A binder for this site on the Shewanella MmcQ/YjbR family DNA-binding protein has to cover aromatic and methionine side chains while also accommodating the lysines, aspartates and exposed backbone around them. Burying nonpolar surface generally pays, but burying a polar group without a partner carries a cost.

Target sequence: MEFDTIRDYLLTKPFATEDFPFGESTHVFKVHSKMFALMSWRNDALMVNVKCDPEDSFALREIFSNITTGYHMDKKHWISIYLQSTGSDKSKESRLIPDGEVLRIIDNSYLLVVDKLPKKHQTAIKLLL

Starting minibinder, 63 residues: MSLIKRLQELFRRKGVKDPTEAARAVREYARENPGMTPEQIERGQFAMADYVNNDGEEIEVDD

The predicted pose of the binder on its target:
Amino acid sequence: MEFDTIRDYLLTKPFATEDFPFGESTHVFKVHSKMFALMSWRNDALMVNVKCDPEDSFALREIFSNITTGYHMDKKHWISIYLQSTGSDKSKESRLIPDGEVLRIIDNSYLLVVDKLPKKHQTAIKLLL
Amino acid sequence: MSLIKRLQELFRRKGVKDPTEAARAVREYARENPGMTPEQIERGQFAMADYVNNDGEEIEVDD
């Protein structure tokens, strides 16, 4: 799944904005000033960090070889998905997360963040979903 | 006291609430502490943005 496809999907979310608090190489995506995703290139792979419930994080990391705890983020509530790896380890390619699962995990991250926003913002978002 | 815990305390006193402000404040801290490596700066920026994103609740960052 390509960077531009993921970026466009993230920006379809109601009130989603993109900024660069760490510098131009790291894309941060927010809803009402709360981060729900970020993307950066790391070790020749596209790293996508998203919020995730701890139980879901454990399950996903057991199933897929390209998901880890969140890079430099709270290990209980963030995961990192590594995409577009140039690595040649064919045995790990059968355990890579499918594109549809990536989109679902993004949806879940957005909703987790929205659920903690002030109720006024939650109501406005529900009208646009 | 670890870097992340020291930054958390500093940010709590300043009332930083926005992840972008948090990342900027870590960069300013790094200018005053020139021994910090690029990796330490990045770790501080990511972790502090997450910390303020979670309304200042304690977080655990992998090494």

All structures here are predicted, and each effect on binding is judged from the computed interface rather than measured.

At the start, the binder's third helix lies across target F22, M35, Y71 and H72. Its second helix meets target P21 and F22, and its C-terminal tail runs along target H72 to K75. Each round mutates the best design so far.

## Round 1: Helix 3

What does E42Q+F46G do to the starting design?

It is disfavored by the calculation and is dropped. Binder E42 originally hydrogen-bonds to target Y71, and binder F46 nestles among target F22, L38, Y71, H72 and M73. The mutant cannot be placed reliably, so its contacts are unknown, but glycine plausibly leaves this largely nonpolar patch unfilled.

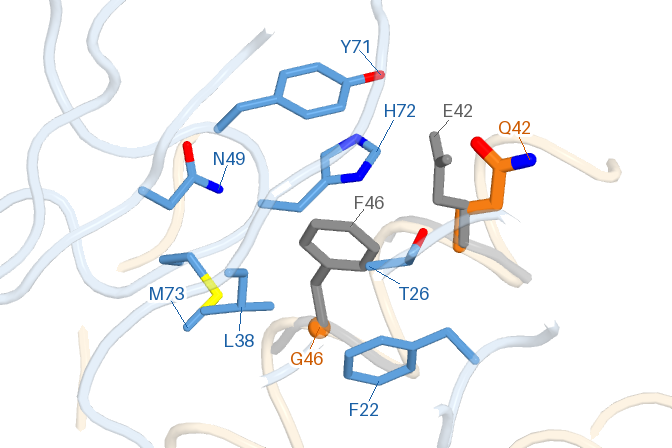
F46G and E42Q near target F22, L38, Y71 and H72, with old side chains gray, new ones orange and target residues blue. Each close-up shows one of several predicted models, with close polar atoms joined by dashes; the text goes by what most predictions agree on, which may be fewer bonds.

## Round 2: A loop and the tail

How does T37S+E60D fare?

It comes out ahead in the prediction, and both mutations are carried forward. Binder loop position 37 has no lasting target contact either way. In the tail, D60 keeps the glutamate's backbone hydrogen bonds to target D74 and K75 and adds a salt bridge to K75. The shorter acid may hold its charge better placed for that lysine.

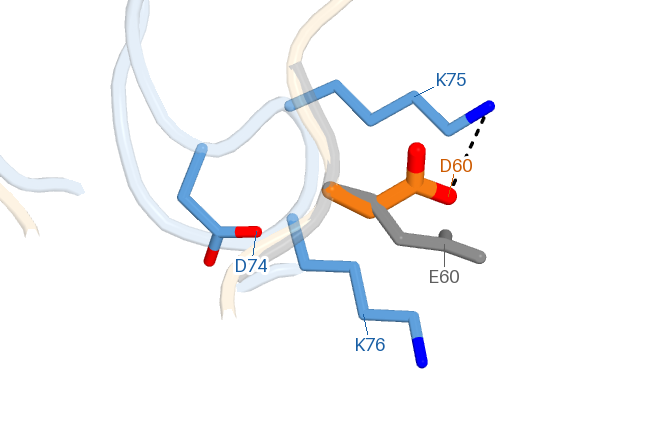
E60D beside target D74, K75 and K76.

## Round 3: Side-chain size on helix 3

Does E42A+A49L help or hurt?

It is expected to hurt and is set aside. Binder A42 cannot keep the hydrogen bond to target Y71, although binder E39 picks one up. L49 retains target F22 and M35 and reaches V28, but binder P19 loses target M35. The larger side chain may displace its neighbors instead of filling free space.

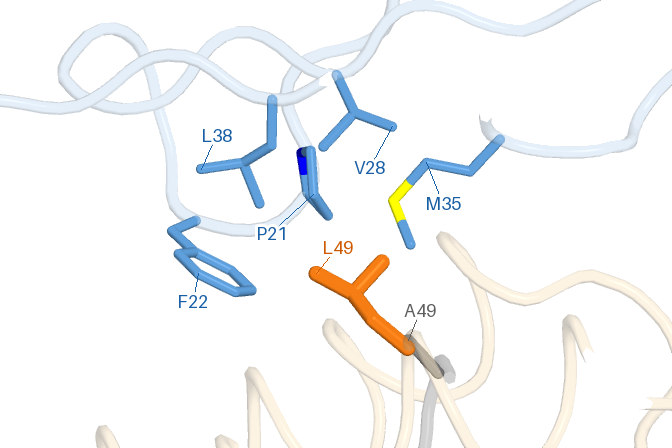
A49L among target F22, V28 and M35.

## Round 4: Nonpolar exchanges

What follows from F46L+V61I?

The predicted effect is negative, so neither stays. Binder L46 still meets target F22, Y71 and H72 but misses L38, and binder E42 slips off target H72. In the tail, I61 keeps valine's contacts with target H72 and M73. Leucine probably fills the patch less fully than an aromatic ring.

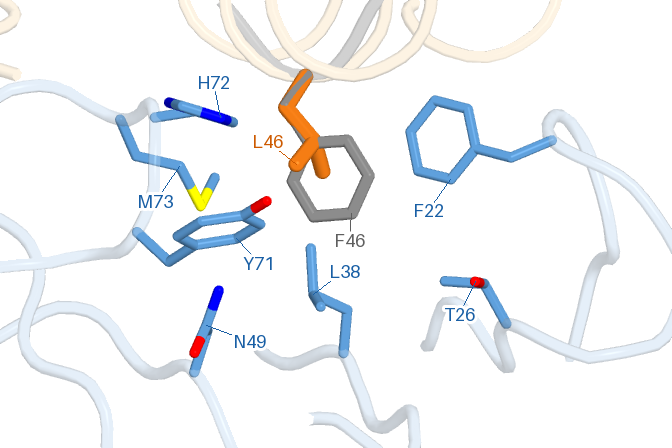
F46L with target F22, L38, Y71 and H72.

## Round 5: Two phenylalanines

Where does F11V+F46W leave the design?

It comes out far ahead in the prediction and becomes the best design so far. Binder W46 keeps target F22, L38, Y71 and H72 and extends to T26 and M47, although binder E42 no longer rests against target Y71. Position 11, on helix 1, stays outside the interface. Fuller packing by the larger indole ring is the likely reason, though the two mutations are not tested apart.

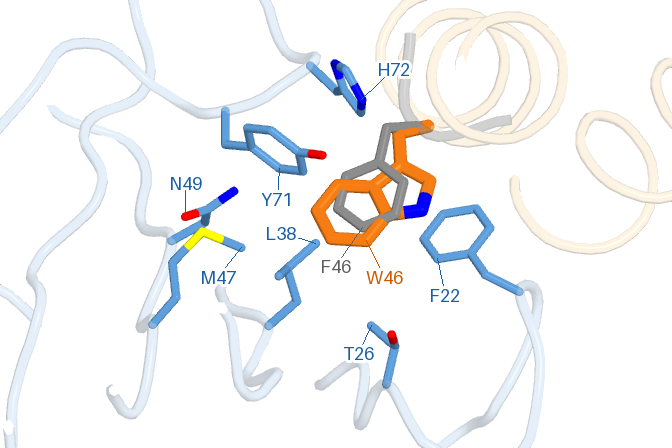
F46W among target F22, T26, L38, M47, Y71 and H72.

## Round 6: Acids in the tail

What is the effect of E58D+D62F?

The variant is expected to be a weaker binder and is discarded. Either acid at binder position 58 only grazes target D74. F62 trades a salt bridge with target K75 for a glancing contact, and binder D60 loses its bridge to that lysine too. This edge of the site seems to prefer negative charge to a ring.

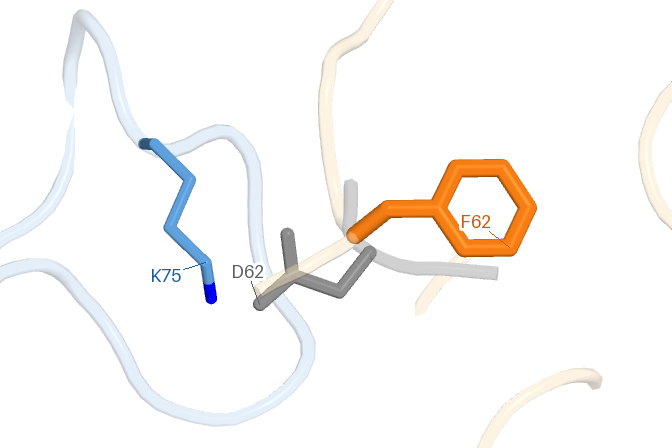
D62F next to target K75.

## Round 7: Helices 2 and 3

How does the calculation treat A23Y+N53E?

The pair is strongly disfavored and is not kept. Binder Y23 meets target P21 and F22 as alanine does, but nearby P19 loses target M35, and binder T20 loses target D19 and P21. Binder E53 stays against target K34 and M35 but gives up a backbone hydrogen bond to K34. Tyrosine's bulk may push helix 2 out of position.

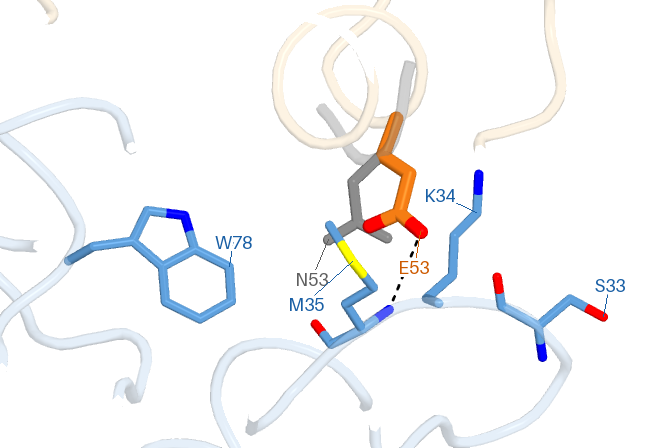
N53E near target S33, K34, M35 and W78.

## Round 8: Positions 23 and 54

What happens with A23L+N54A?

It comes out far behind in the prediction and is dropped. Binder A54, on helix 3, forfeits a hydrogen bond to target K116. L23 still touches target P21 and F22, but binder R27 loses its bond to the target P21 backbone, and binder W46 loses target F22. Binder R24 gains a bond to the target F20 backbone, while binder D18 nears the like-charged target D19. Together these suggest a shifted helix 2.

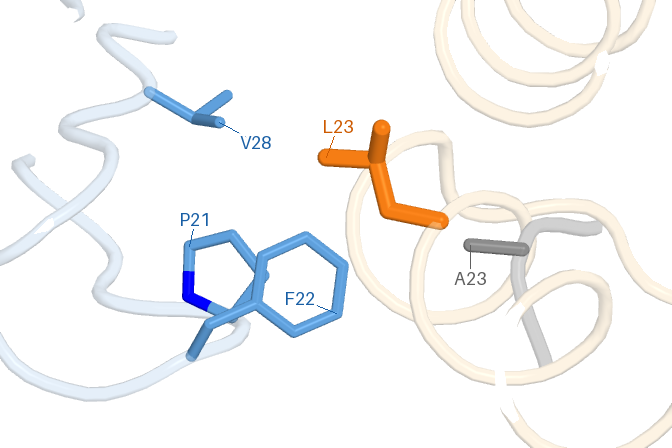
A23L against target P21, F22 and V28.

## Round 9: Charge and shape in the tail

Which way does E57K+I59M move the prediction?

It comes out about level, so the best design so far stands. Binder M59 lies against target D74 just as isoleucine does. K57 turns a faint contact with target K116 into a meeting of like charges, and binder V61 loses target H72. A flexible, solvated tail may absorb such changes.

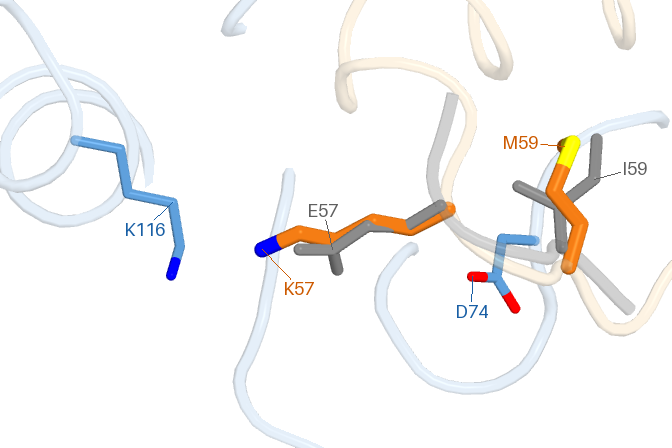
I59M and E57K with target D74 and K116.

## Round 10: Three charged residues

What does D18E+R27M+E42F bring?

The predicted effect is strongly negative, and none is retained. Beforehand, binder D18 skims target K30 and S33, binder R27 bonds to the target P21 backbone, and binder E42 bonds to target Y71. Methionine and phenylalanine side chains cannot reproduce those hydrogen bonds, but the mutant has no dependable modelled arrangement, so the cause is uncertain.

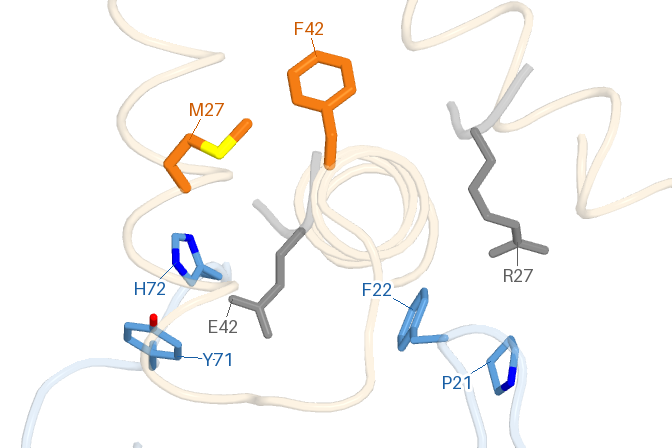
E42F and R27M near target P21, F22, Y71 and H72.

## Round 11: The end of helix 3

How does A49V+D50E+N54L compare?

It is expected to be a much weaker binder and is rejected. Binder D50 fits against target M73 and W78, hydrogen-bonding to W78 and the D74 backbone. E50 keeps only the W78 bond and sits near the charge of target D74. Binder L54 loses the bond to target K116, while V49 keeps target F22 and M35. Binder W46 also trades target T26 for M73. Lost polar geometry is a plausible cause.

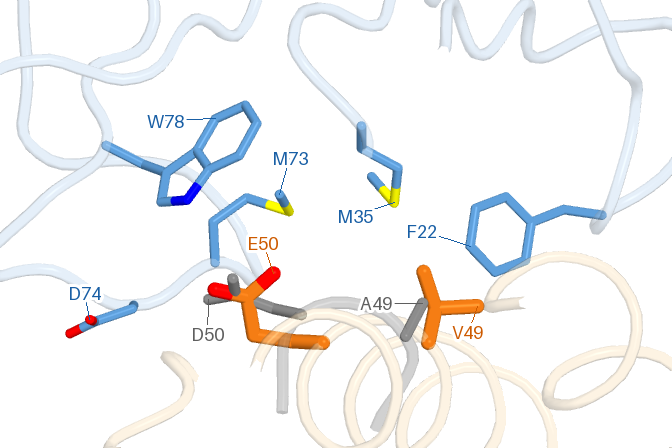
D50E and A49V with target F22, M35, M73, D74 and W78.

## Round 12: Helix 2 and the tail

What comes of P19L+E57D?

The prediction is essentially unchanged, and the pair is not adopted. Binder L19 keeps target M35 and adds K30, but binder T20 loses target K30 and P21, and binder E42 loses its bond to target Y71. D57 gives up only a marginal contact with target K116. Gains and losses may cancel.

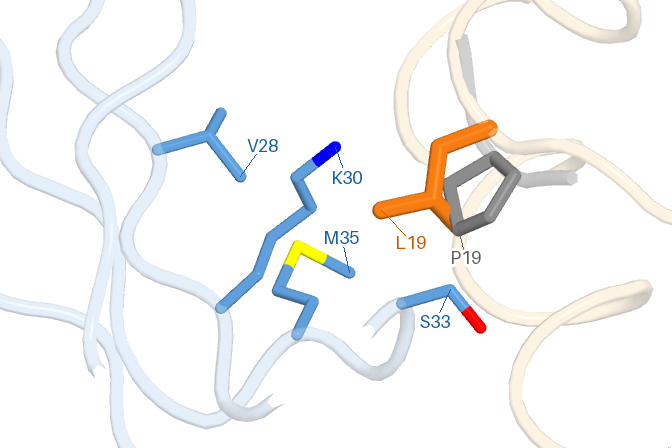
P19L beside target V28, K30, S33 and M35.

## Round 13: Across the interface

Does A23L+A47M+D60I help or hurt?

It is expected to hurt greatly and is discarded. Binder M47 loses alanine's backbone hydrogen bond with target H72. I60 loses the backbone bonds to target D74 and K75, along with the salt bridge. L23 stays on target P21 and F22, but binder R27 and W46 again lose hold of those respective residues. The echo of round 8 suggests that leucine crowds position 23.

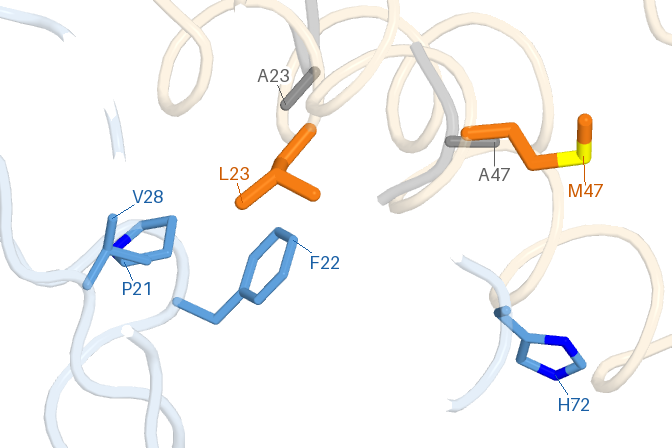
A23L and A47M near target P21, F22, V28 and H72.

## Round 14: Positions 20, 49 and 59

How does T20D+A49L+I59V turn out?

It is heavily disfavored by the calculation and is dropped. Binder T20 hydrogen-bonds to target D19 and K30, whereas D20 merely brushes target F20 and P21. A hydroxyl can both donate and accept hydrogen bonds, which may suit this spot better than a carboxylate. Binder L49 reaches target P21 as binder A23 and R27 lose it, and binder P19 leaves target M35, as in round 3. V59 stays on target D74.

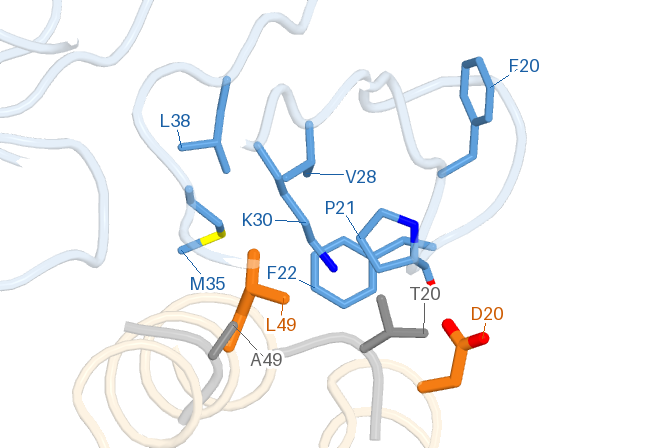
A49L and T20D among target F20, P21, F22, K30 and M35.

## Round 15: Positions 43 and 61

What does R43M+V61E do?

It comes out behind in the prediction and is not kept. Binder M43, on helix 3, preserves arginine's contact with target H72. E61 abandons valine's place against target H72 and M73, and the backbone bonds from binder A47 and D60 to the target disappear. A nonpolar residue at 61 may help seat the tail.

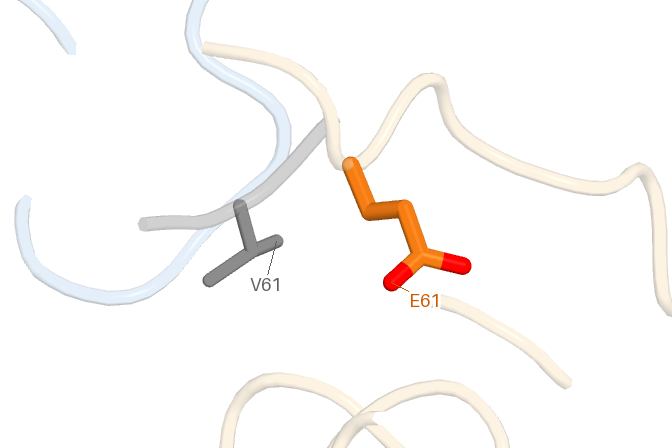
V61E, with the old binder laid onto the new pose and no target residue close enough to draw.

## Round 16: Two acids

How does E42N+D60M fare?

The predicted effect is negative, so both acids remain. Binder N42 loses the hydrogen bond to target Y71, and binder A47 loses its backbone bond to target H72. M60 keeps the backbone bonds to target D74 and K75 and leans on K76, but cannot form a salt bridge. The missing polar contacts may explain the decline.

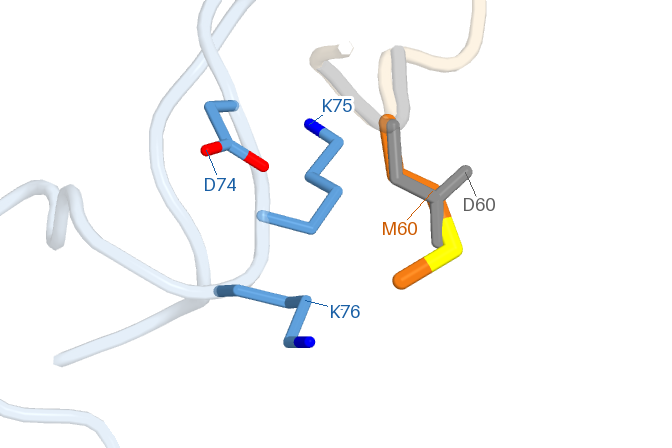
D60M beside target D74, K75 and K76.

## Round 17: Helices 1 and 3

What is the effect of Q8F+M48A+Y51F?

It is favored by the calculation, and all three are kept. None of these positions contacts the target consistently before or after, and binder A47 and V61 each lose a contact with target H72. The contacts do not explain the gain.

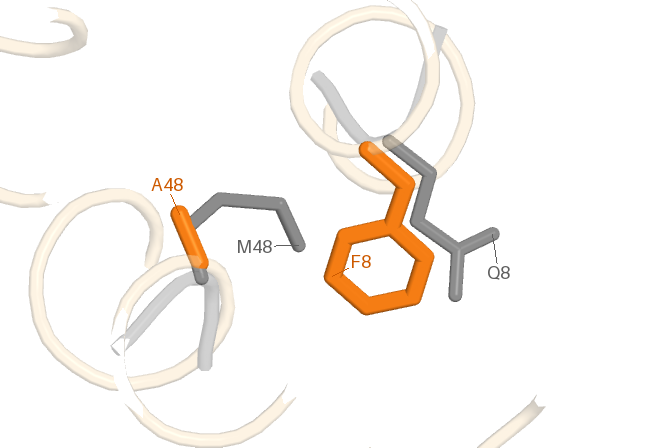
Q8F and M48A, with no target residue close enough to draw.

## What this target wants

The best design overall carries Q8F+F11V+T37S+F46W+M48A+Y51F+E60D and is expected to be a much stronger binder than the start.

Final sequence: MSLIKRLFELVRRKGVKDPTEAARAVREYARENPGMSPEQIERGQWAAADFVNNDGEEIDVDD

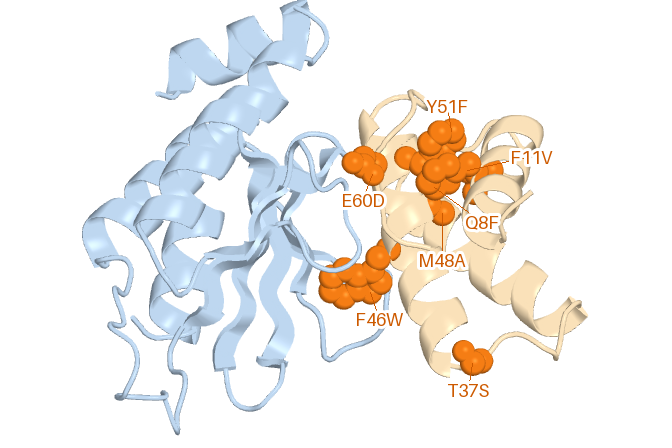
The final complex, with the target pale blue, the binder pale orange and side chains that differ from the start as orange spheres.

Because the mutations come in groups, preferences at single positions are inferences. The predictions favor a large aromatic at binder position 46, with tryptophan spanning target F22, T26, L38, M47, Y71 and H72. They favor alanine at binder positions 23 and 49, close against target P21, F22 and M35.

Around this core they favor well-matched polar groups: binder T20 for target D19 and K30, R27 for the target P21 backbone, D50 for target W78 and the D74 backbone, and N53 for target K34 and M35. Every variant that replaces binder E42 or N54 also falls behind. In the tail, they favor aspartates at 60 and 62 near target K75, with valine between them, although only D62 keeps its salt bridge in the final model.

Binder positions 19, 57 and 59 appear more tolerant. The predictions argue against shrinking 46, enlarging 23 or 49, putting a charge at 20 or 61, and replacing the acids at 60 and 62 with nonpolar side chains.